A mostly hydrophobic site offers plenty of surface to bury, but few polar groups to hold a binder in one orientation. That was the problem with this bacterial STAS/SEC14 domain-containing protein, where leucines, methionines and aromatic rings lined a largely helical site. The binder was a nanobody, numbered here sequentially along its chain rather than by an antibody scheme. All structures and outcomes below were computed predictions, with nothing measured at the bench.

Target sequence: MFEITQCGDNRIDMSFGGKLDSEEMKALLDEFVDKTKDVENGTMLYTIHEFDFPTLSAIGVELTRLPELFRHTRKFKKVAVLAEQQWIRKISELEGMLFPGLDIKGFPPNDTENAEAWLTQ

Starting nanobody: QVQLVETGGGSVQAGDSLTLSCAASERTLGILIIGWYRQVPGKEREPVAALSTVTGRTNYADSVEGRFTISRDNAKNTMYLRMSSLKPEDTAVYYCAASPSPLSPLGFAYWGQGTQVTVSS

The two are predicted to dock like this:
Amino acid sequence: MFEITQCGDNRIDMSFGGKLDSEEMKALLDEFVDKTKDVENGTMLYTIHEFDFPTLSAIGVELTRLPELFRHTRKFKKVAVLAEQQWIRKISELEGMLFPGLDIKGFPPNDTENAEAWLTQ
Amino acid sequence: QVQLVETGGGSVQAGDSLTLSCAASERTLGILIIGWYRQVPGKEREPVAALSTVTGRTNYADSVEGRFTISRDNAKNTMYLRMSSLKPEDTAVYYCAASPSPLSPLGFAYWGQGTQVTVSS
Repeated sequence: MFEITQCGDNRIDMSFGGKLDSEEMKALLDEFVDKTKDVENGTMLYTIHEFDFPTLSAIGVELTRLPELFRHTRKFKKVAVLAEQQWIRKISELEGMLFPGLDIKGFPPNDTENAEAWLTQ
Repeated sequence: QVQLVETGGGSVQAGDSLTLSCAASERTLGILIIGWYRQVPGKEREPVAALSTVTGRTNYADSVEGRFTISRDNAKNTMYLRMSSLKPEDTAVYYCAASPSPLSPLGFAYWGQGTQVTVSS
């Protein structure tokens, strides 16, 4: 399952949980591109619920869309990741450091106030 | 479809070096991040190192900074983790993983089966 919300002021809220199949991955990618098309120097609150590895077919869908995803990912400067598992938060931060201009910070799911404060800095 | 195979694990003494290899079944078209993770039984997985295939940047967990080096050989479609000055605390199952983007809902969508590294004091 997933949810993407345009919150105005170049802010996107995104949530994700469970295992995605190829149809769900396609729908998510289409919605992500559509809702981020006008974003400039955006911020995102990204909530990861029940992480589960996707199907091989869902992976294939994402791989065909990578140039488009990269262009839309670059629209963001800060992403706050809410996740229960510390390893997910650490992975997200480490991945963000690999891309100039993108800052990713992880927070526990009950720490929304600090995540919001960080996003506005 | 991309398949990842880790090799190079084994048992060594503290202070020794060991190099892990991660071979992909085909060229990593569209994969943006390759990483190494490890898991001690009864603990969460933790990130060890990551490499962006687009920017060439690397990043390391604090616990391995200065001792481990991630690299790649584009001609062989292979990634490496050179581990030096190994400590008993580095004992774990090591996984190679690939991610299509830092904001991917898939996280690291491809994982190898893991290779055991055991470091005796």

## Mutant 1: A50V

Predicted affinity rose with A50V. In CDR2, Ala50 had rested against the target's Leu94, and valine reached Leu98 as well, probably covering that greasy helix face better. The binder's Tyr37 also gained a hydrogen bond to target Glu95. This became the best design so far.

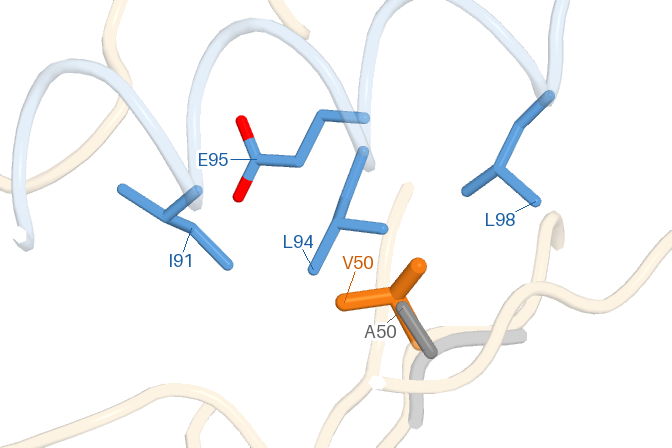
A50V beside target Leu94 and Leu98, with the old side chain gray, the new one orange and target residues blue. In every panel, a dashed line is a polar contact in that particular model; the discussion ignores those that don't recur across predictions.

## Mutant 2: G107A+F108I

With G107A+F108I, the modelled interface deteriorated sharply. In CDR3, Gly107 had grazed target Phe51 and Ile59, while Phe108 lay against Met25 and Leu28. The mutant could not be placed reliably. Lost backbone freedom or the missing ring could have been responsible.

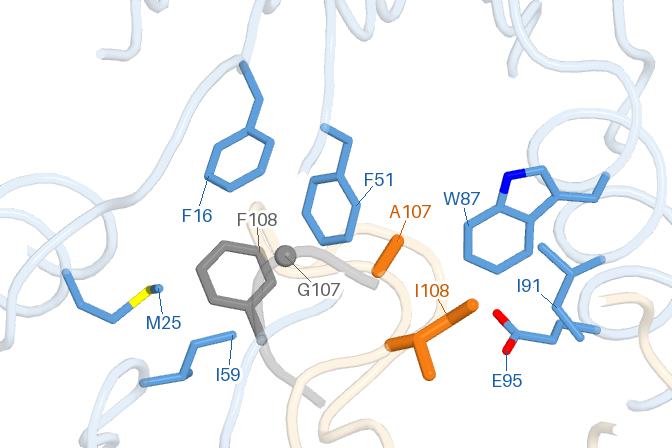
G107A+F108I laid onto the earlier pose, near target Met25, Phe51 and Ile59.

## Mutant 3: V54Y

V54Y made predicted affinity fall. Val54 in CDR2 had lacked a steady partner, and tyrosine reached the target's Phe70 and Phe99. However, the pose shifted, and the binder lost its Tyr37 hydrogen bond and the contact between its Leu32 and target Phe99. In this background, the ring apparently cost more than it supplied.

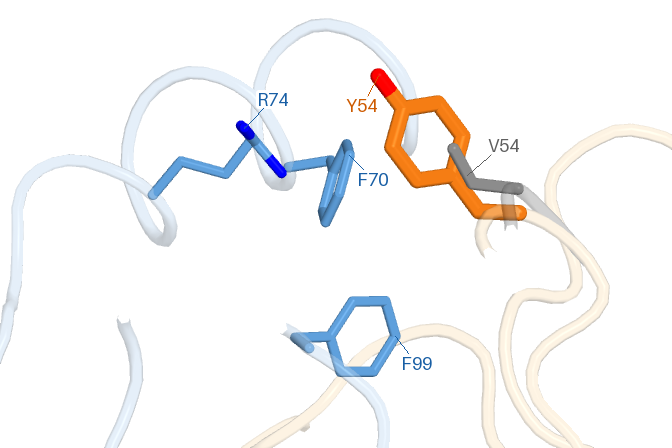
V54Y with target Phe70, Arg74 and Phe99.

## Mutant 4: T55N+L103F

Predicted affinity held about level for T55N+L103F. Thr55 had only brushed target Leu98, whereas asparagine hydrogen-bonded to its backbone. In CDR3, Phe103 kept leucine's contacts with target Thr73 and Val79 and added Ile104, but lost a backbone hydrogen bond to Tyr46. Gains and losses may have cancelled, and neither replacement was kept.

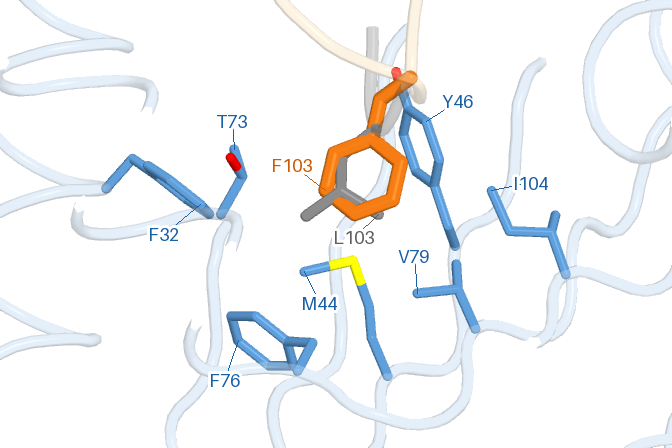
L103F near target Tyr46, Thr73, Val79 and Ile104.

## Mutant 5: G30Q+L103Y

G30Q+L103Y brought a large decrease in predicted affinity. Gly30 in CDR1 had sat lightly against target Leu66 and Pro67, and Leu103 against Thr73 and Val79. No dependable pose remained. Since phenylalanine had been tolerated at 103, burying tyrosine's hydroxyl was one suspect, but replacing the glycine was another.

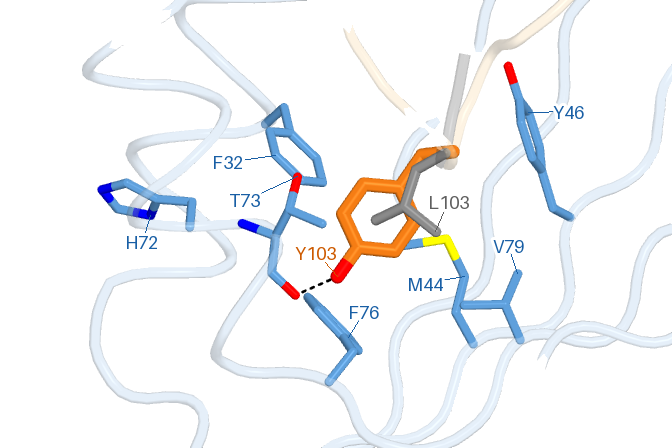
L103Y with target Met44, Tyr46, Thr73 and Val79.

## Mutant 6: L103I

The modelled interface was essentially unchanged in quality by L103I. Isoleucine still met target Thr73 and Val79 and added Phe76, but the backbone hydrogen bond to Tyr46 disappeared. The pocket seemed to accept several nonpolar shapes, and leucine stayed.

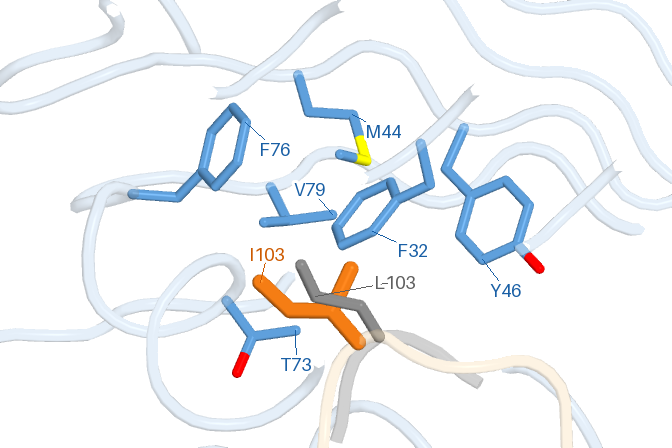
L103I among target Thr73, Phe76 and Val79.

## Mutant 7: P102L

Predicted affinity fell steeply on making P102L. The binder's Pro102 had nestled against target Glu95, Phe99 and Leu102, and with leucine the complex had no trustworthy arrangement. Proline restricts the backbone, so it may have helped shape this stretch of CDR3.

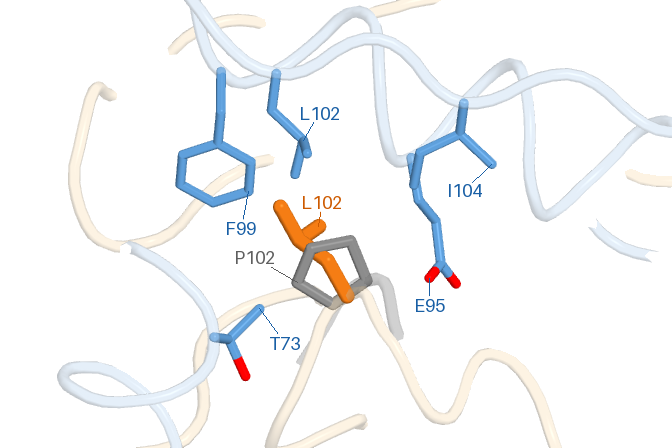
P102L near target Glu95, Phe99 and Leu102.

## Mutant 8: L32Q+V50I

The modelled interface improved with L32Q+V50I. Gln32 in CDR1 retained leucine's contacts with target Phe70 and Phe99, while Ile50 added Glu95 to valine's Leu94 and Leu98. The binder's Val54 and Thr55 also settled against target Phe99. Closer CDR2 packing plausibly outweighed the lost hydrogen bonds from binder Tyr37 and Leu103. Both replacements entered the best design so far.

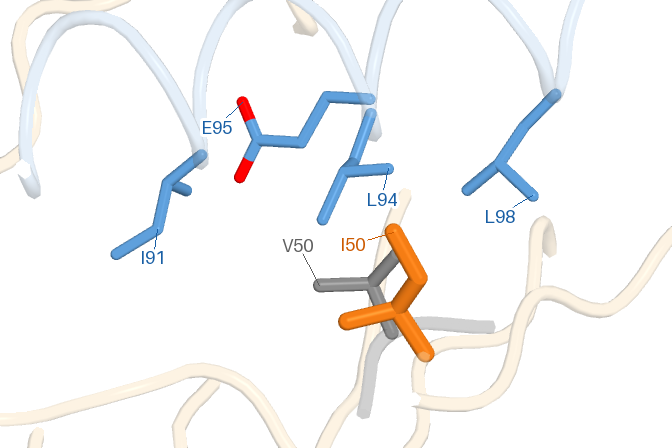
V50I against target Leu94, Glu95 and Leu98.

## Mutant 9: R57K+N59D

For R57K+N59D, predicted affinity decreased greatly. Arg57 in CDR2 had hydrogen-bonded to the backbone of target Met97 and lain along Leu98 and Pro100, while Asn59 skimmed Leu94, Met97 and Leu98. The mutant found no convincing pose. Lysine may have been a poor substitute for arginine's broad hydrogen-bonding group, or aspartate's charge may have been unwelcome beside nonpolar residues.

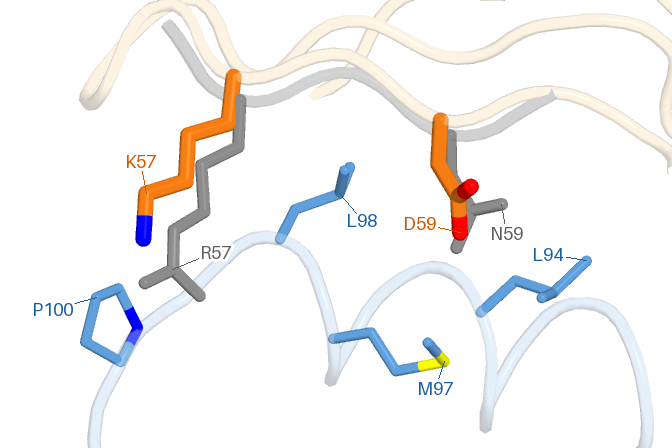
R57K+N59D laid onto the earlier pose, by target Leu94, Met97, Leu98 and Pro100.

## Mutant 10: S104L+P105L

S104L+P105L caused the modelled interface to deteriorate badly. Ser104 had lightly touched target Tyr46, but leucine found no stable partner. Leu105 kept proline's contact with Tyr46 and lost Phe16. The pose moved, and the binder's Pro102 left target Leu102. Extra hydrophobic bulk apparently could not make up for a changed CDR3 shape.

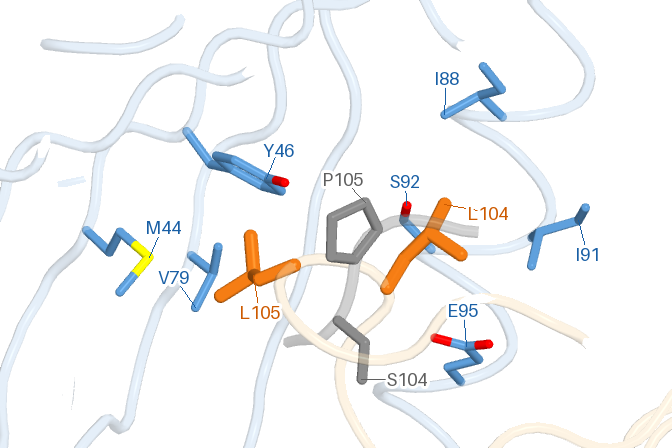
S104L+P105L near target Met44, Tyr46 and Ile91.

## Mutant 11: L103F

On its own, L103F left predicted affinity about where it was. Beyond leucine's partners, target Thr73, Phe76 and Val79, the ring reached Met44, Tyr46, Leu102 and Ile104, and its backbone hydrogen-bonded to Glu95. Lost contacts at binder Gln32, Thr55 and Leu106 may have offset the fuller pocket. The replacement was not adopted here.

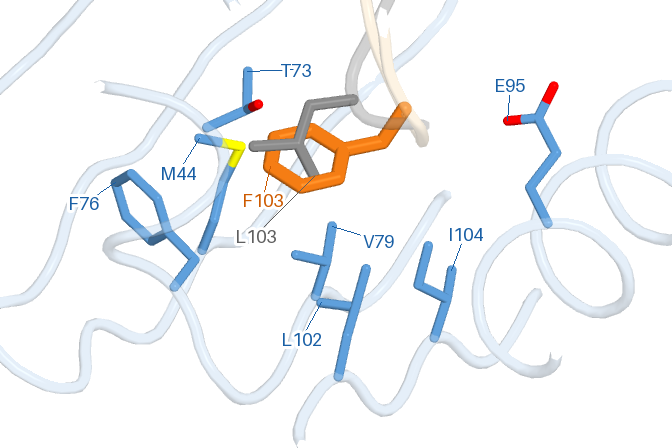
L103F among target Met44, Phe76, Val79 and Ile104.

## Mutant 12: N59Y

Little happened to predicted affinity with N59Y. Tyrosine turned a glancing contact with target Leu94 into a firmer one, but the binder's Ile33 lost target Leu98 and its Ile50 lost Glu95. It looked like an even trade, and Asn59 remained.

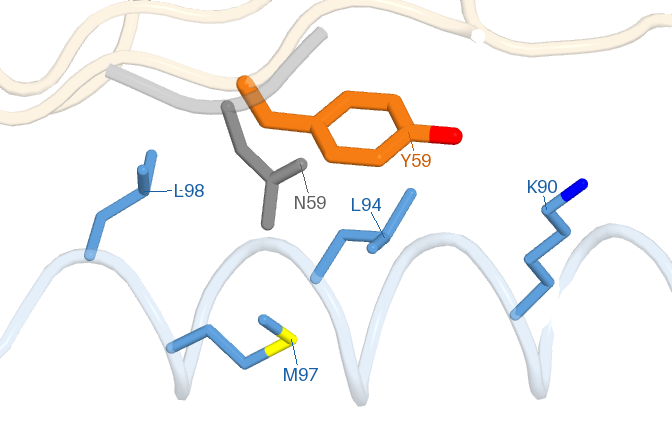
N59Y beside target Leu94, Met97 and Leu98.

## Mutant 13: I50A+P102L

Predicted affinity decreased under I50A+P102L. Ala50 still touched target Leu94 and Leu98 but not Glu95, and the binder's Gln32 and Val54 lost target Phe99. The new leucine kept all of proline's partners, so it could fit, and the contacts did not explain why P102L alone had fared worse in the earlier background. Either replacement could have contributed to this decline.

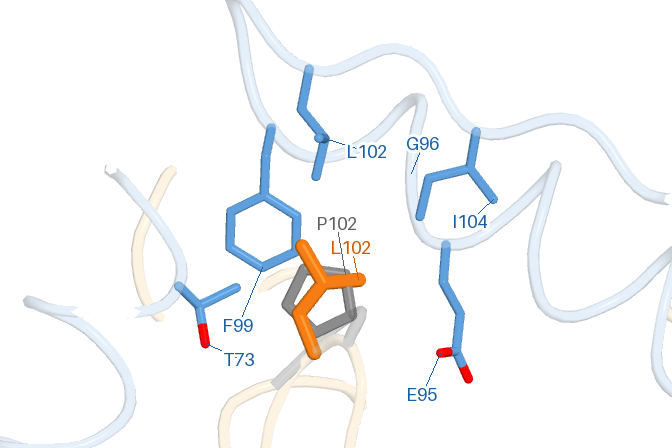
P102L with target Glu95, Phe99 and Leu102.

## Mutant 14: Q32L

Reverting with Q32L, the modelled interface deteriorated. Leucine kept target Phe70 but lost Phe99, which binder Val54 and Thr55 also stopped touching. This isolated a benefit of glutamine alongside Ile50, perhaps because its longer, unbranched side chain let the neighbouring loop settle. The more hydrophobic residue was not favored, even next to aromatic rings.

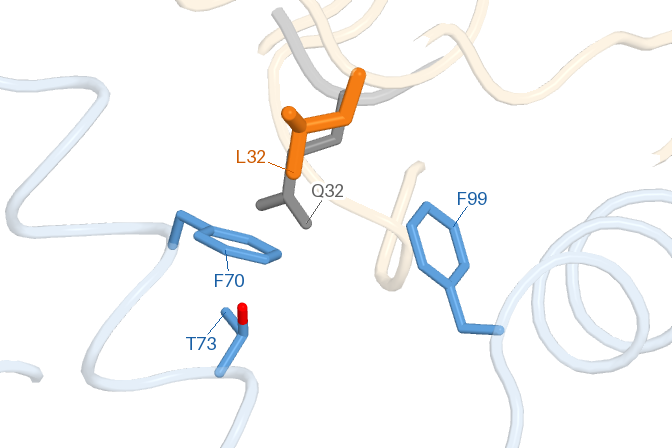
Q32L near target Phe70, Thr73 and Phe99.

## Mutant 15: F108K+A109E

F108K+A109E produced a severe fall in predicted affinity. The binder's Phe108 had been packed among target Phe16, Leu20, Met25, Leu28 and Ile59, with Ala109 just reaching Leu56. No reliable pose emerged. Charges are costly to strip of water, and these nonpolar neighbours probably offered nothing in return, though the two replacements were not separated.

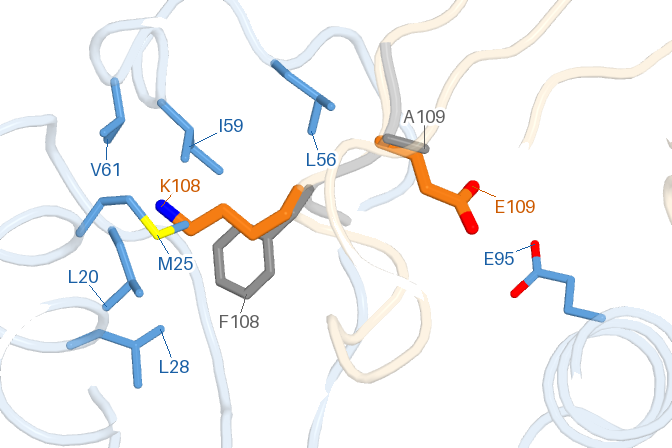
F108K+A109E laid onto the earlier pose, near target Met25, Leu28, Leu56 and Ile59.

## Mutant 16: V54Y+L103F

With V54Y+L103F, predicted affinity increased greatly. Tyr54 kept valine's contacts with target Phe70 and Phe99 and added a hydrogen bond to Arg74. Phe103 again extended beyond leucine to target Met44, Tyr46, Leu102 and Ile104, with a backbone hydrogen bond to Glu95. Binder Ser101 and Pro102 also closed onto target Phe70.

L103F alone had been neutral in this background, so the gain required Tyr54. Yet V54Y had hurt earlier, when it formed no bond to Arg74. Its value seemed to depend on Phe103, on Gln32 and Ile50, or on some combination. This became the best design so far.

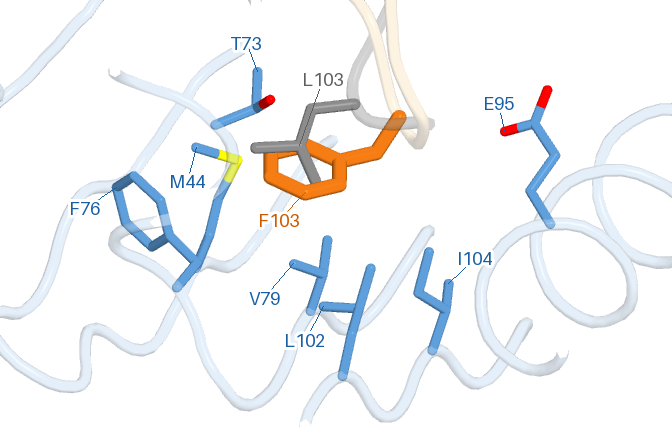
L103F surrounded by target Met44, Phe76, Val79, Leu102 and Ile104.

## Mutant 17: T58S

T58S made no appreciable difference to predicted affinity. Both threonine and serine only grazed target Leu98, suggesting that the methyl group mattered little. Some contacts with target Leu56 and Ser57 disappeared elsewhere, and Thr58 was retained.

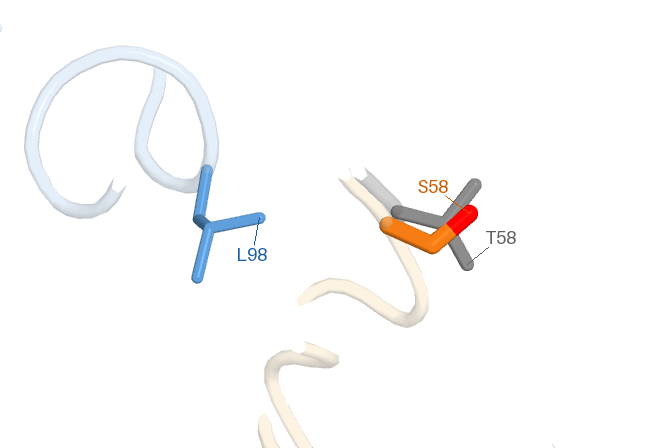
T58S beside target Leu98.

## What the predictions favor

Mutant 16 was the best overall, carrying L32Q+A50I+V54Y+L103F relative to the start. Its interface was confidently modelled and its predicted affinity was far higher.

Final nanobody: QVQLVETGGGSVQAGDSLTLSCAASERTLGIQIIGWYRQVPGKEREPVAILSTYTGRTNYADSVEGRFTISRDNAKNTMYLRMSSLKPEDTAVYYCAASPSPFSPLGFAYWGQGTQVTVSS

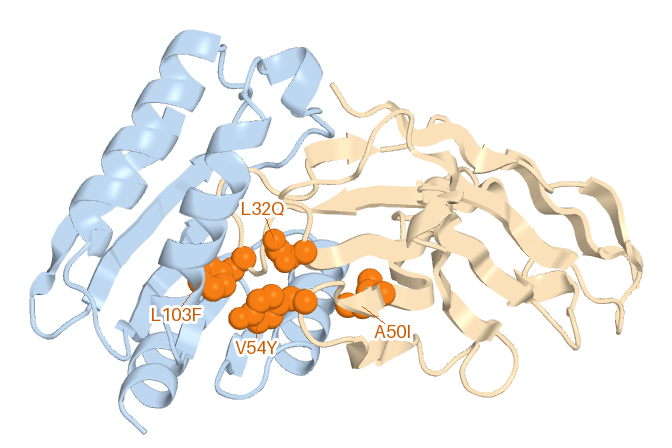
The final complex, with the target pale blue, the binder pale orange and the side chains that differ from the start as orange spheres.

The predictions favored a branched aliphatic residue at binder position 50, covering the target helix around Leu94 and Leu98, with Arg57 retained to bond to the target's Met97 backbone. Near target Phe70 and Phe99, they preferred glutamine at 32 and, in the right company, tyrosine at 54, whose hydroxyl could reach Arg74. Position 103 accepted leucine, isoleucine or phenylalanine in the pocket around target Thr73 and Val79, and phenylalanine paired with Tyr54 did best.

In CDR3, the predictions favored keeping Pro102, Ser104, Pro105, Gly107 and Phe108, although all but Pro102 were changed only in pairs. They argued against charges beside the nonpolar patches, against disturbing the loop's prolines and glycine, and against adding bulk merely for more contact. This target appeared to want well-fitted hydrophobic packing, held in register by a few hydrogen bonds.